Mutating a minibinder against archaeal ribonuclease P protein component 2

The target is ribonuclease P protein component 2 from Archaea.

Target sequence: MKKPRNMSKPKDKHKVNPLKPSMREKKRYVAYEIMSDKPVRGGDKALIRRINELLGVFSTSKAGVMSVKYNNARQRGVLRVDRKFVDHIRSCFVMIKHLNNEEVLIRTLRVSGMINKLKDIIA

Starting binder sequence: DEEEEERELDELERQLQRVLRSILRKMPESDPAYREVAEQYQLVDRLYALVKESKDEEAREILISALKRMLRFYRIFLRRIMEQ

This is the structural model for those sequences.
């Protein structure tokens, strides 16, 4: 077939460029560990409560922090957050000295747009 | 006062880097825990730089507290690795 399809949309540079895939992804997954001498009961719930206190009511609604996985024995979990709040969450980890009266260190293990890349870190 | 705090901060960073380096030497690079510790090593550099840059005393205290907690807990982590 020798006739090109002139009415299809190849090579039309005047149309709005599609958004890059990275610009369409609005959520990020933050894998973390709560390090402590004694077990922290309900660690992911306690962590989210402290994060929401630090962010305040207005930012809390925009950050959309959710616990999506938690391994209680290892005290490792995954938070889902709005992409724009990842650095805020990591800052909260630095600021939190205690969870449920236990001194903690909350460390970021990995940040990803895909939770599948975090499964082995949590297990 | 500021000179003593700076000296203590520099020593804290050195001790913490030594602990993290010791942990990394005990792990093969293929171990998933290796990457986890290596990210903390990089965090130490960022926190140290932030303390040096911060003019807010409360912000500095928070960051220094984080570095001290990192040293405490990574010493425990190293000890647990050596006990395995």
């Amino acid at each position: 077939m020798k006739k090109p399809r002139n009415m299809s949309k190849p090579k039309d540079k005047h149309k709005v460029n599609p958004l890059k895939p990275s610009m369409r992804e609005k959520k990020r997954y933050v894998a973390y560990e709560i390090m402590s001498d004694k077990p922290v009961r309900g660690g992911d719930k306690a962590l989210i409560r402290r994060i929401n206190e630090l962010l305040g009511v207005f930012s809390t609604s925009k950050a959309g922090v959710m616990s999506v996985k938690y391994n209680n024995a290892r005290q490792r979990g995954v938070l889902r957050v709005d992409r724009k709040f990842v650095d805020h969450i990591r800052s909260c980890f630095v600021m939190i000295k205690h969870l449920n009266n236990e001194e903690v260190l909350i460390r970021t293990l990995r940040v990803s747009g895909m939770i599948n890349k975090l499964k082995d870190i949590i297990a | 006062d500021e000179e003593e705090e700076e000296r203590e901060l520099d020593e804290l960073e050195r001790q913490l880097q030594r602990v993290l380096r010791s942990i990394l030497r005990k792990m093969p690079e293929s171990d998933p825990a290796y990457r986890e510790v290596a990210e903390q090593y990089q965090l130490v550099d960022r926190l140290y730089a932030l303390v040096k840059e911060s003019k807010d005393e409360e912000a500095r205290e928070i960051l220094i507290s984080a570095l001290k907690r990192m040293l405490r807990f990574y010493r425990i982590f190293l000890r647990r690795i050596m006990e395995q």

All structures and binding outcomes here are predictions from modeled complexes, not measurements.

The first mutant changes R to M at position 72, in helix 3 of the binder, and is predicted to bind much worse than the starting design, which serves as the parent sequence. R72 forms salt bridges with target D37 and E103. Methionine is long and flexible but uncharged, and the mutant has no reliably modeled position on the target. This acidic patch probably needs a positive partner.

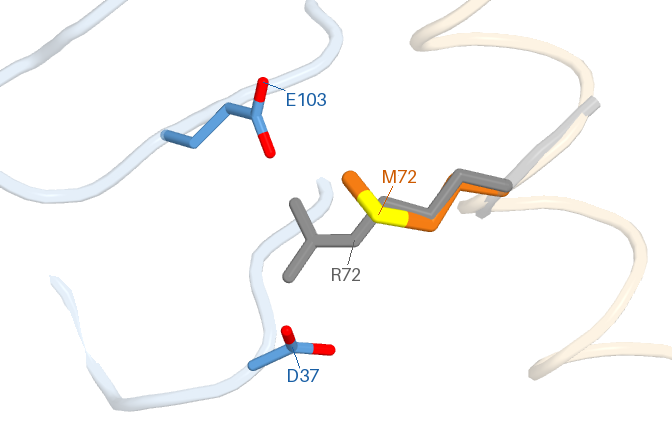
R to M at position 72 near target D37 and E103, overlaid on the parent's pose, with the old side chain gray, the new one orange and target residues blue. The close-ups each come from a single predicted structure, whose polar contacts are dashed; a bond that most other predictions lack is treated as absent in the text.

Changing A to G at position 66, also in helix 3, is predicted to weaken binding. A66 only grazes target V94, yet with glycine the placement of the binder becomes uncertain. Glycine loosens the backbone, so the cost may lie in a less stable helix as much as in the missing methyl group.

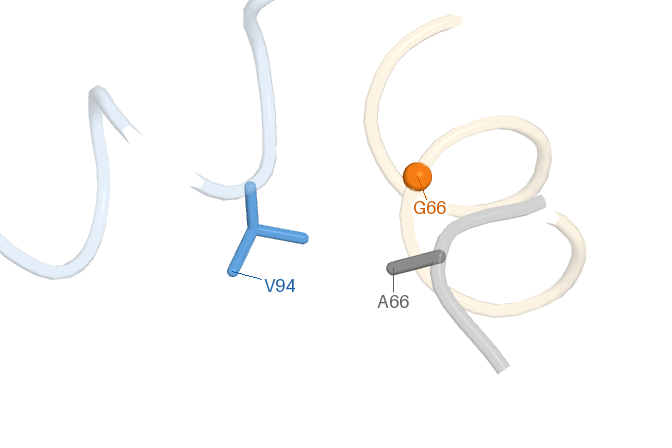
A to G at position 66, with target V94.

With I to G at position 62, the binder is predicted to bind worse. I62 rests against target M95 from helix 3, a pairing of hydrophobic side chains. Glycine has no side chain to offer and suits a helix poorly, and either could explain why the model finds no convincing complex.

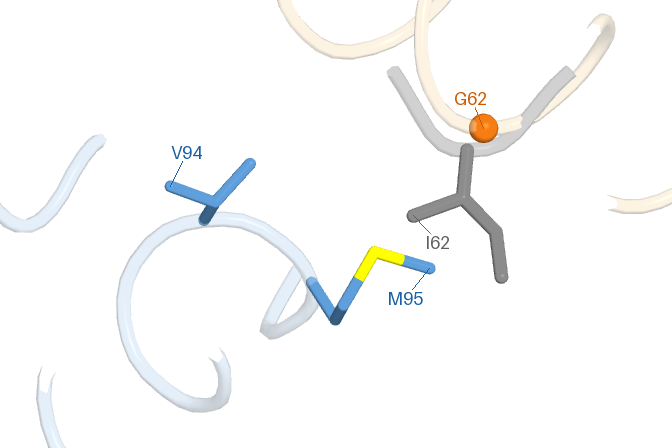
I to G at position 62, with target V94 and M95.

Next comes R to L at position 69 in helix 3, which is predicted to weaken binding. R69 donates hydrogen bonds to the backbone of target V94, I96 and V104 while lying against target K97 and E103. Leucine cannot donate side-chain hydrogen bonds, so it would leave those backbone carbonyls without a partner. The mutant cannot be placed with confidence.

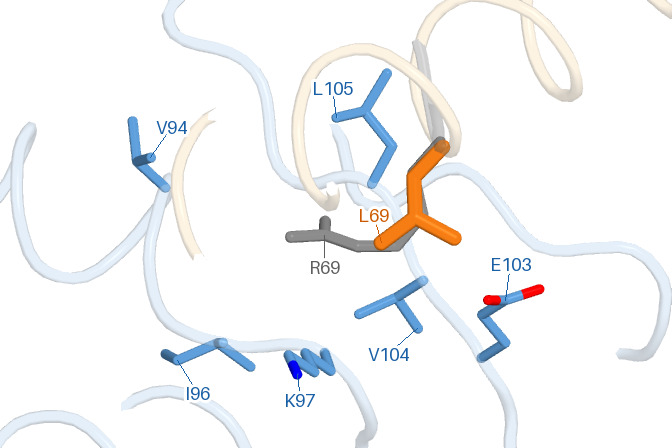
R to L at position 69, overlaid on the parent's pose, with target V94, I96, K97, E103, V104 and L105.

The mutant with Y to D at position 74 is predicted to bind worse. From helix 3, Y74 covers target M35 and L105 and hydrogen bonds to target R107. Aspartate might seem a natural match for an arginine, but it is short and puts a charge where the ring meets hydrophobic side chains. That mismatch is a likely reason the binding mode becomes uncertain.

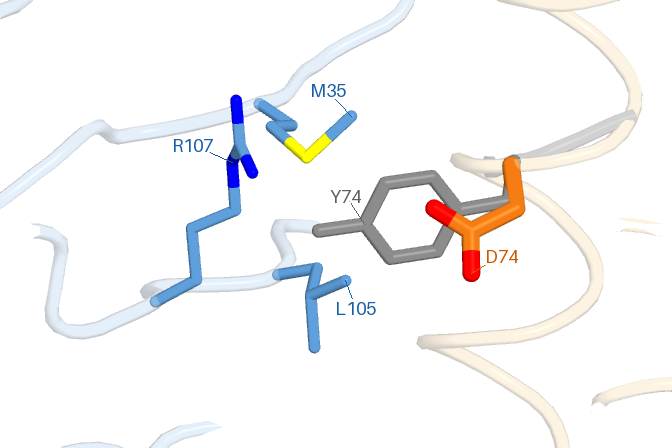
Y to D at position 74, overlaid on the parent's pose, with target M35, L105 and R107.

At position 69, R to I is predicted to weaken binding. Like leucine, isoleucine cannot reproduce the hydrogen bonds from arginine to the target backbone, and no dependable arrangement emerges. Moving the branch point of a hydrophobic side chain does not seem to supply what this site needs.

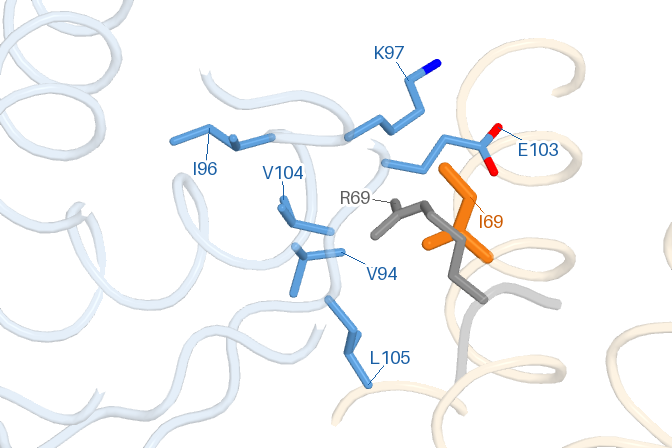
R to I at position 69, with target V94, I96, K97, E103, V104 and L105.

The mutation R to K at position 46, in helix 2, is predicted to leave binding about the same. Neither residue makes a persistent contact with the target, and the positive charge is preserved, so there is little to gain or lose. The parent sequence keeps R46.

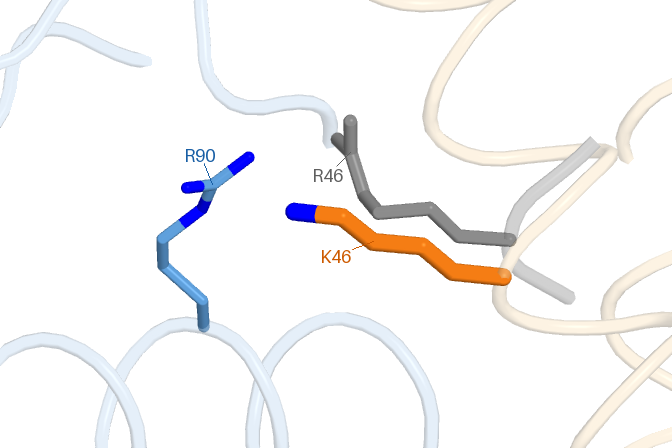
R to K at position 46, with target R90.

A mutant carrying R to F at position 69 is predicted to bind worse. Phenylalanine offers a large flat group, as arginine does, but has no donors for the backbone of target V94, I96 and V104. The complex is again poorly defined, which suggests that bulk cannot stand in for hydrogen bonding here.

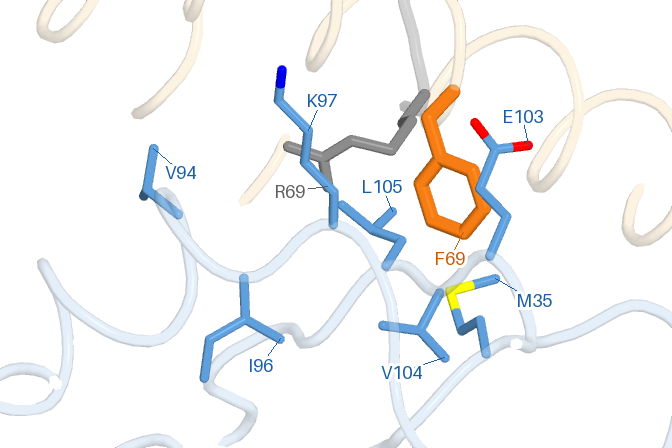
R to F at position 69, overlaid on the parent's pose, with target M35, V94, I96, K97, E103, V104 and L105.

Mutating F to L at position 73 is predicted to weaken binding. The F73 ring extends from helix 3 across target M35, S36, E103, V104 and L105. Leucine is still hydrophobic, but the model no longer settles on a placement. The smaller side chain probably cannot cover such a broad patch.

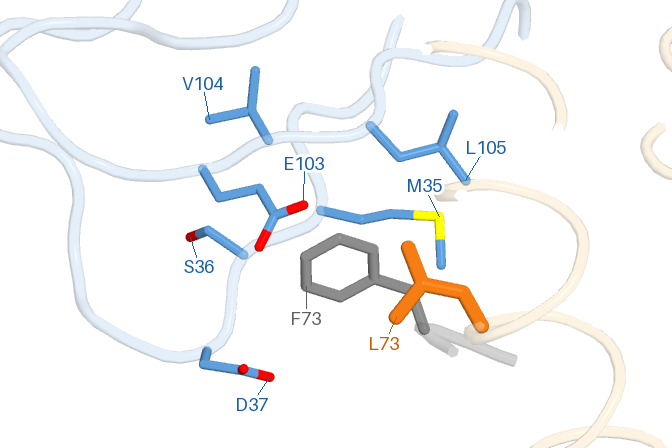
F to L at position 73, with target M35, S36, D37, E103, V104 and L105.

For E to V at position 36, in helix 2, the binder is predicted to bind much worse. E36 forms salt bridges with target R76 and R107, makes a backbone hydrogen bond with target R107 and leans on target L109, although it also sits near the like charge of target E33. The valine mutant has no trustworthy modeled complex. It loses the charge and adds a branch next to the backbone, and this result alone cannot say which change matters.

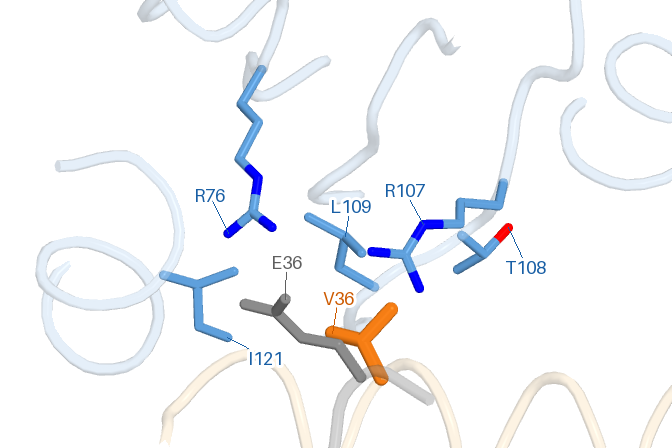
E to V at position 36, overlaid on the parent's pose, with target R76, R107, T108, L109 and I121.

The mutation R to K at position 72 is predicted to strengthen binding. K72 keeps the salt bridges with target D37 and E103, so the contacts do not reveal why lysine is preferred. Together with the methionine mutant, it suggests that the site needs a positive charge more than it needs arginine itself. The K72 mutant becomes the parent sequence.

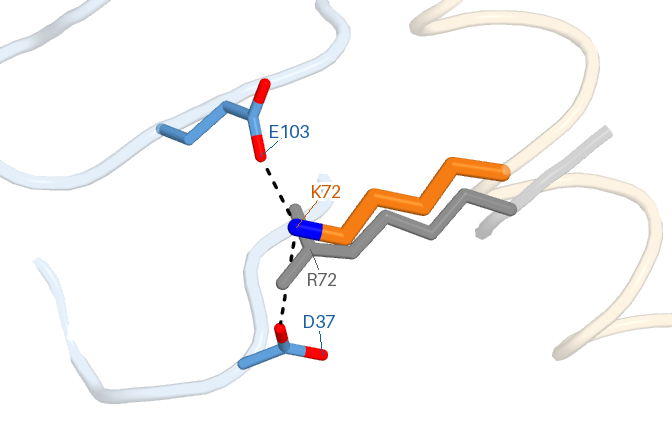
R to K at position 72, with target D37 and E103.

With E to P at position 36, the binder is predicted to bind much better. In the current parent, E36 pairs with target R107 and lies against target L109. Proline gives up the salt bridge and keeps the contact with target L109. A negative charge is therefore not essential here, and its loss is unlikely to be the whole explanation for the valine result, though that mutant had a different parent. Proline often disrupts helices, but here it may hold the backbone in a shape that suits the target. P36 joins K72 in the parent sequence.

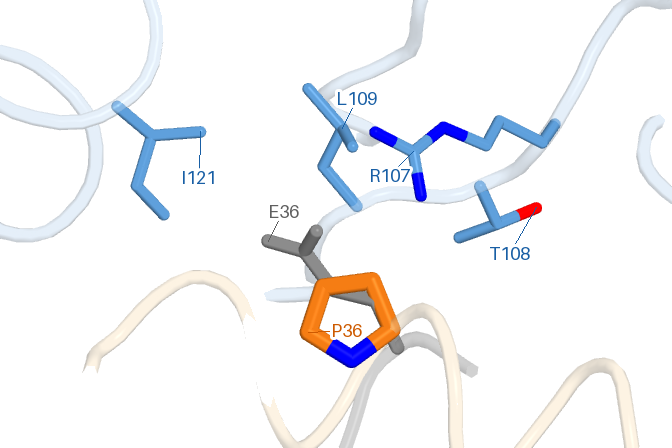
E to P at position 36, with target R107, T108, L109 and I121.

Changing Q to E at position 40, in helix 2, is predicted to weaken binding greatly. Q40 brushes target L105 and R107, while E40 brushes only target R107 and forms no salt bridge with it. So small a change in contacts does not account for so large an effect.

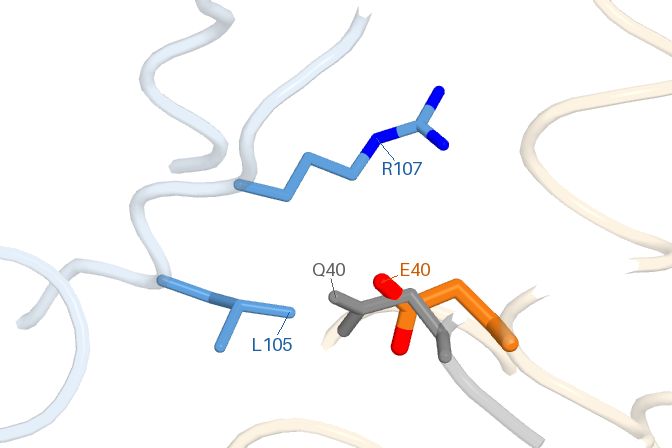
Q to E at position 40, with target L105 and R107.

The mutant with S to Q at position 65, in helix 3, is predicted to bind far worse. S65 fits against target K97, whereas the longer glutamine makes only glancing contact. The salt bridge between binder E61 and target K97 also disappears. A small residue at position 65 may leave the target lysine room to reach that partner.

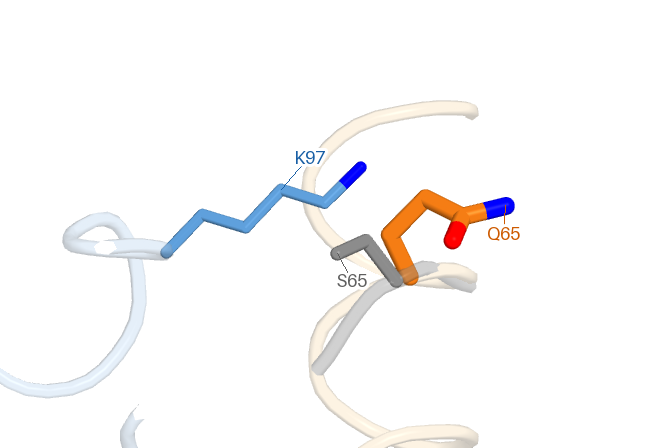
S to Q at position 65, with target K97.

At position 69, R to Q is predicted to weaken binding sharply. Glutamine can donate hydrogen bonds, but it is shorter than arginine and neutral, and the binder's position again becomes uncertain. Polarity alone seems insufficient. The backbone of target V94, I96 and V104 probably calls for the reach and the charged, spread-out donors of arginine.

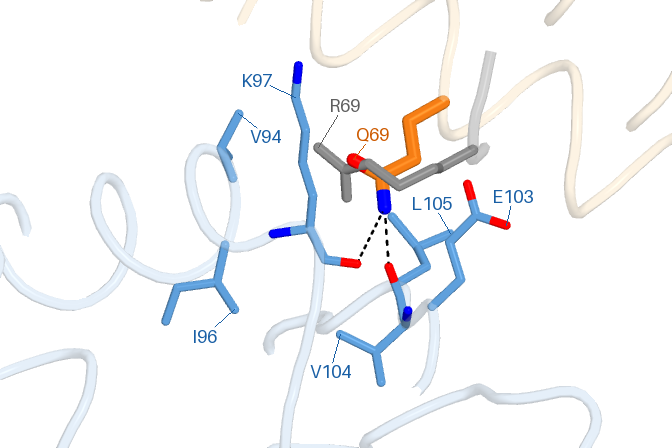
R to Q at position 69, with target V94, I96, K97, E103, V104 and L105.

The mutation V to A at position 44, in helix 2, is predicted to strengthen binding. Neither residue is in steady contact with the target, and the gains appear elsewhere. Binder L43 now rests on target V94, and binder Y74 recovers the hydrogen bond to target R107 seen in the starting design. Alanine is smaller and more comfortable in a helix than valine, so it may let the binder's helices settle into a closer fit. The parent sequence now carries P36, A44 and K72.

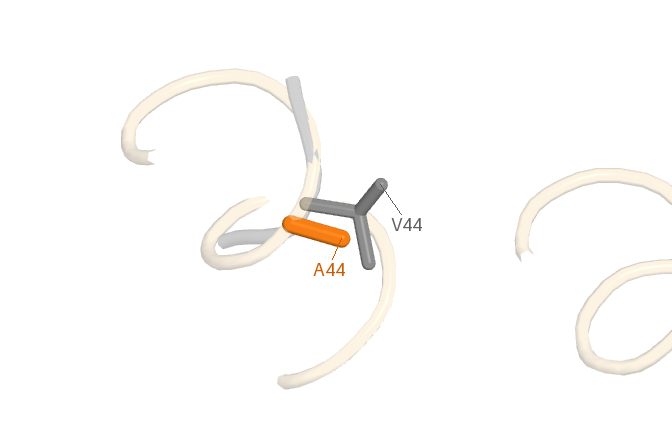
V to A at position 44, with no target residue close enough to be drawn.

A mutant with L to F at position 47 is predicted to bind worse. Both residues reach target V94 from helix 2, but with phenylalanine the contact between binder L43 and target V94 is lost. The larger ring probably crowds out its neighbor, so added hydrophobic bulk need not mean better packing.

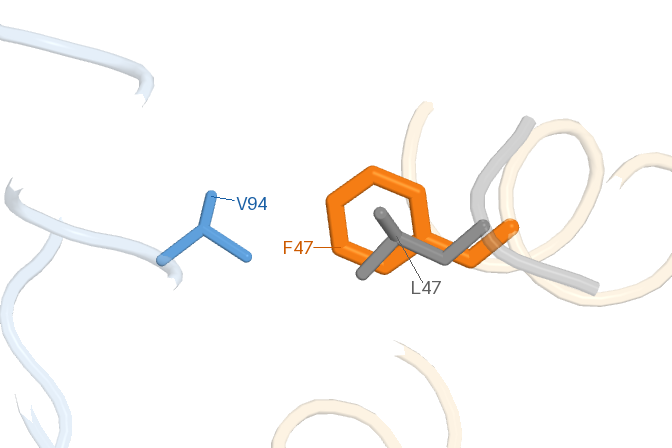
L to F at position 47, with target V94.

Mutating M to R at position 70, in helix 3, is predicted to weaken binding severely. R70 lies against target L105 as M70 does, and a salt bridge even appears between binder E39 and target R90. The likely cost is placing a charged group against a hydrophobic surface, which the new ion pair does not seem to repay.

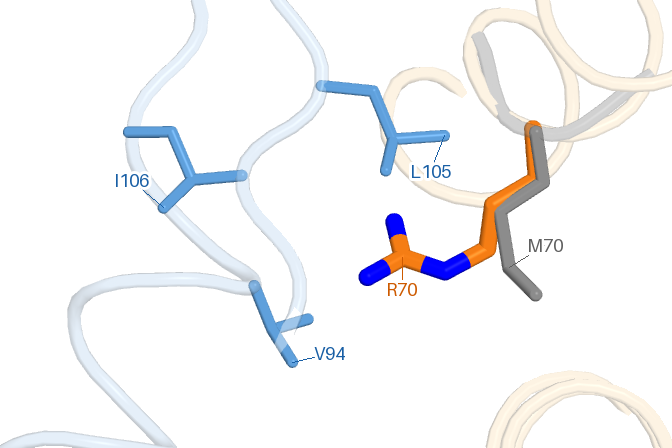
M to R at position 70, with target V94, L105 and I106.

Made in the parent that carries A44, Q to E at position 40 is predicted to leave binding essentially unchanged. This time glutamine and glutamate both lightly touch target L105 and R107. The same mutation carried a large predicted penalty with V44 present, so its effect may depend on how helix 2 is seated. The parent sequence keeps Q40.

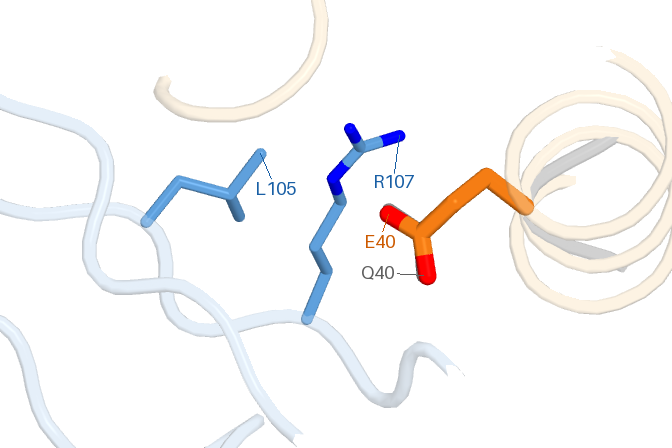
Q to E at position 40 in the A44 parent, with target L105 and R107.

The best design overall combines R to K at position 72, E to P at position 36 and V to A at position 44. It is predicted to bind much better than the starting design, and its interface is modeled with confidence.

Final binder sequence: DEEEEERELDELERQLQRVLRSILRKMPESDPAYRPVAEQYQLADRLYALVKESKDEEAREILISALKRMLKFYRIFLRRIMEQ

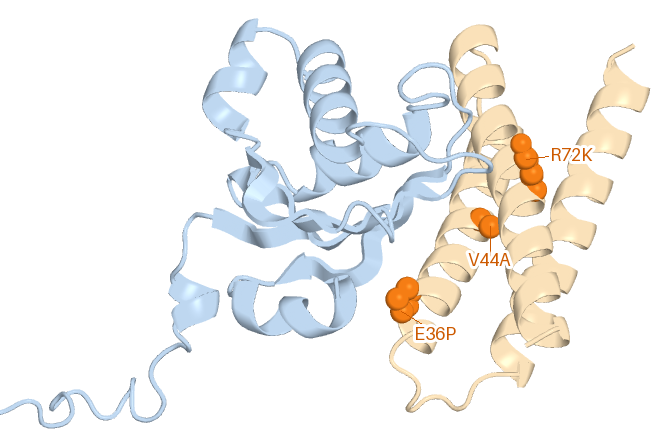
The whole final complex, with the target pale blue, the binder pale orange and the side chains that differ from the start as orange spheres.

For this target, the predictions favor an interface carried mainly by helix 3 of the binder. They favor arginine at position 69 to hydrogen bond with the backbone of target V94, I96 and V104, and a positive charge at position 72, preferably lysine, facing target D37 and E103. The hydrophobic surface around target M35 and L105 is best served by aromatic rings at binder positions 73 and 74, with methionine at position 70. Binder I62 covers target M95, while a small serine at position 65 lies against target K97, which pairs with binder E61.

In helix 2, the predictions favor proline at position 36 against target L109, leucines at positions 43 and 47 sharing target V94, and alanine at position 44, which appears to help indirectly. They argue against glycine at binder positions 62 and 66, valine at 36, larger side chains at 47 and 65, and a smaller one at 73. They also disfavor replacing binder R69, removing the charge at position 72, or adding charge at positions 70 and 74, beside the target's hydrophobic surface. Glutamate at position 40 brings no predicted gain and, in some parent sequences, can bring a large predicted loss.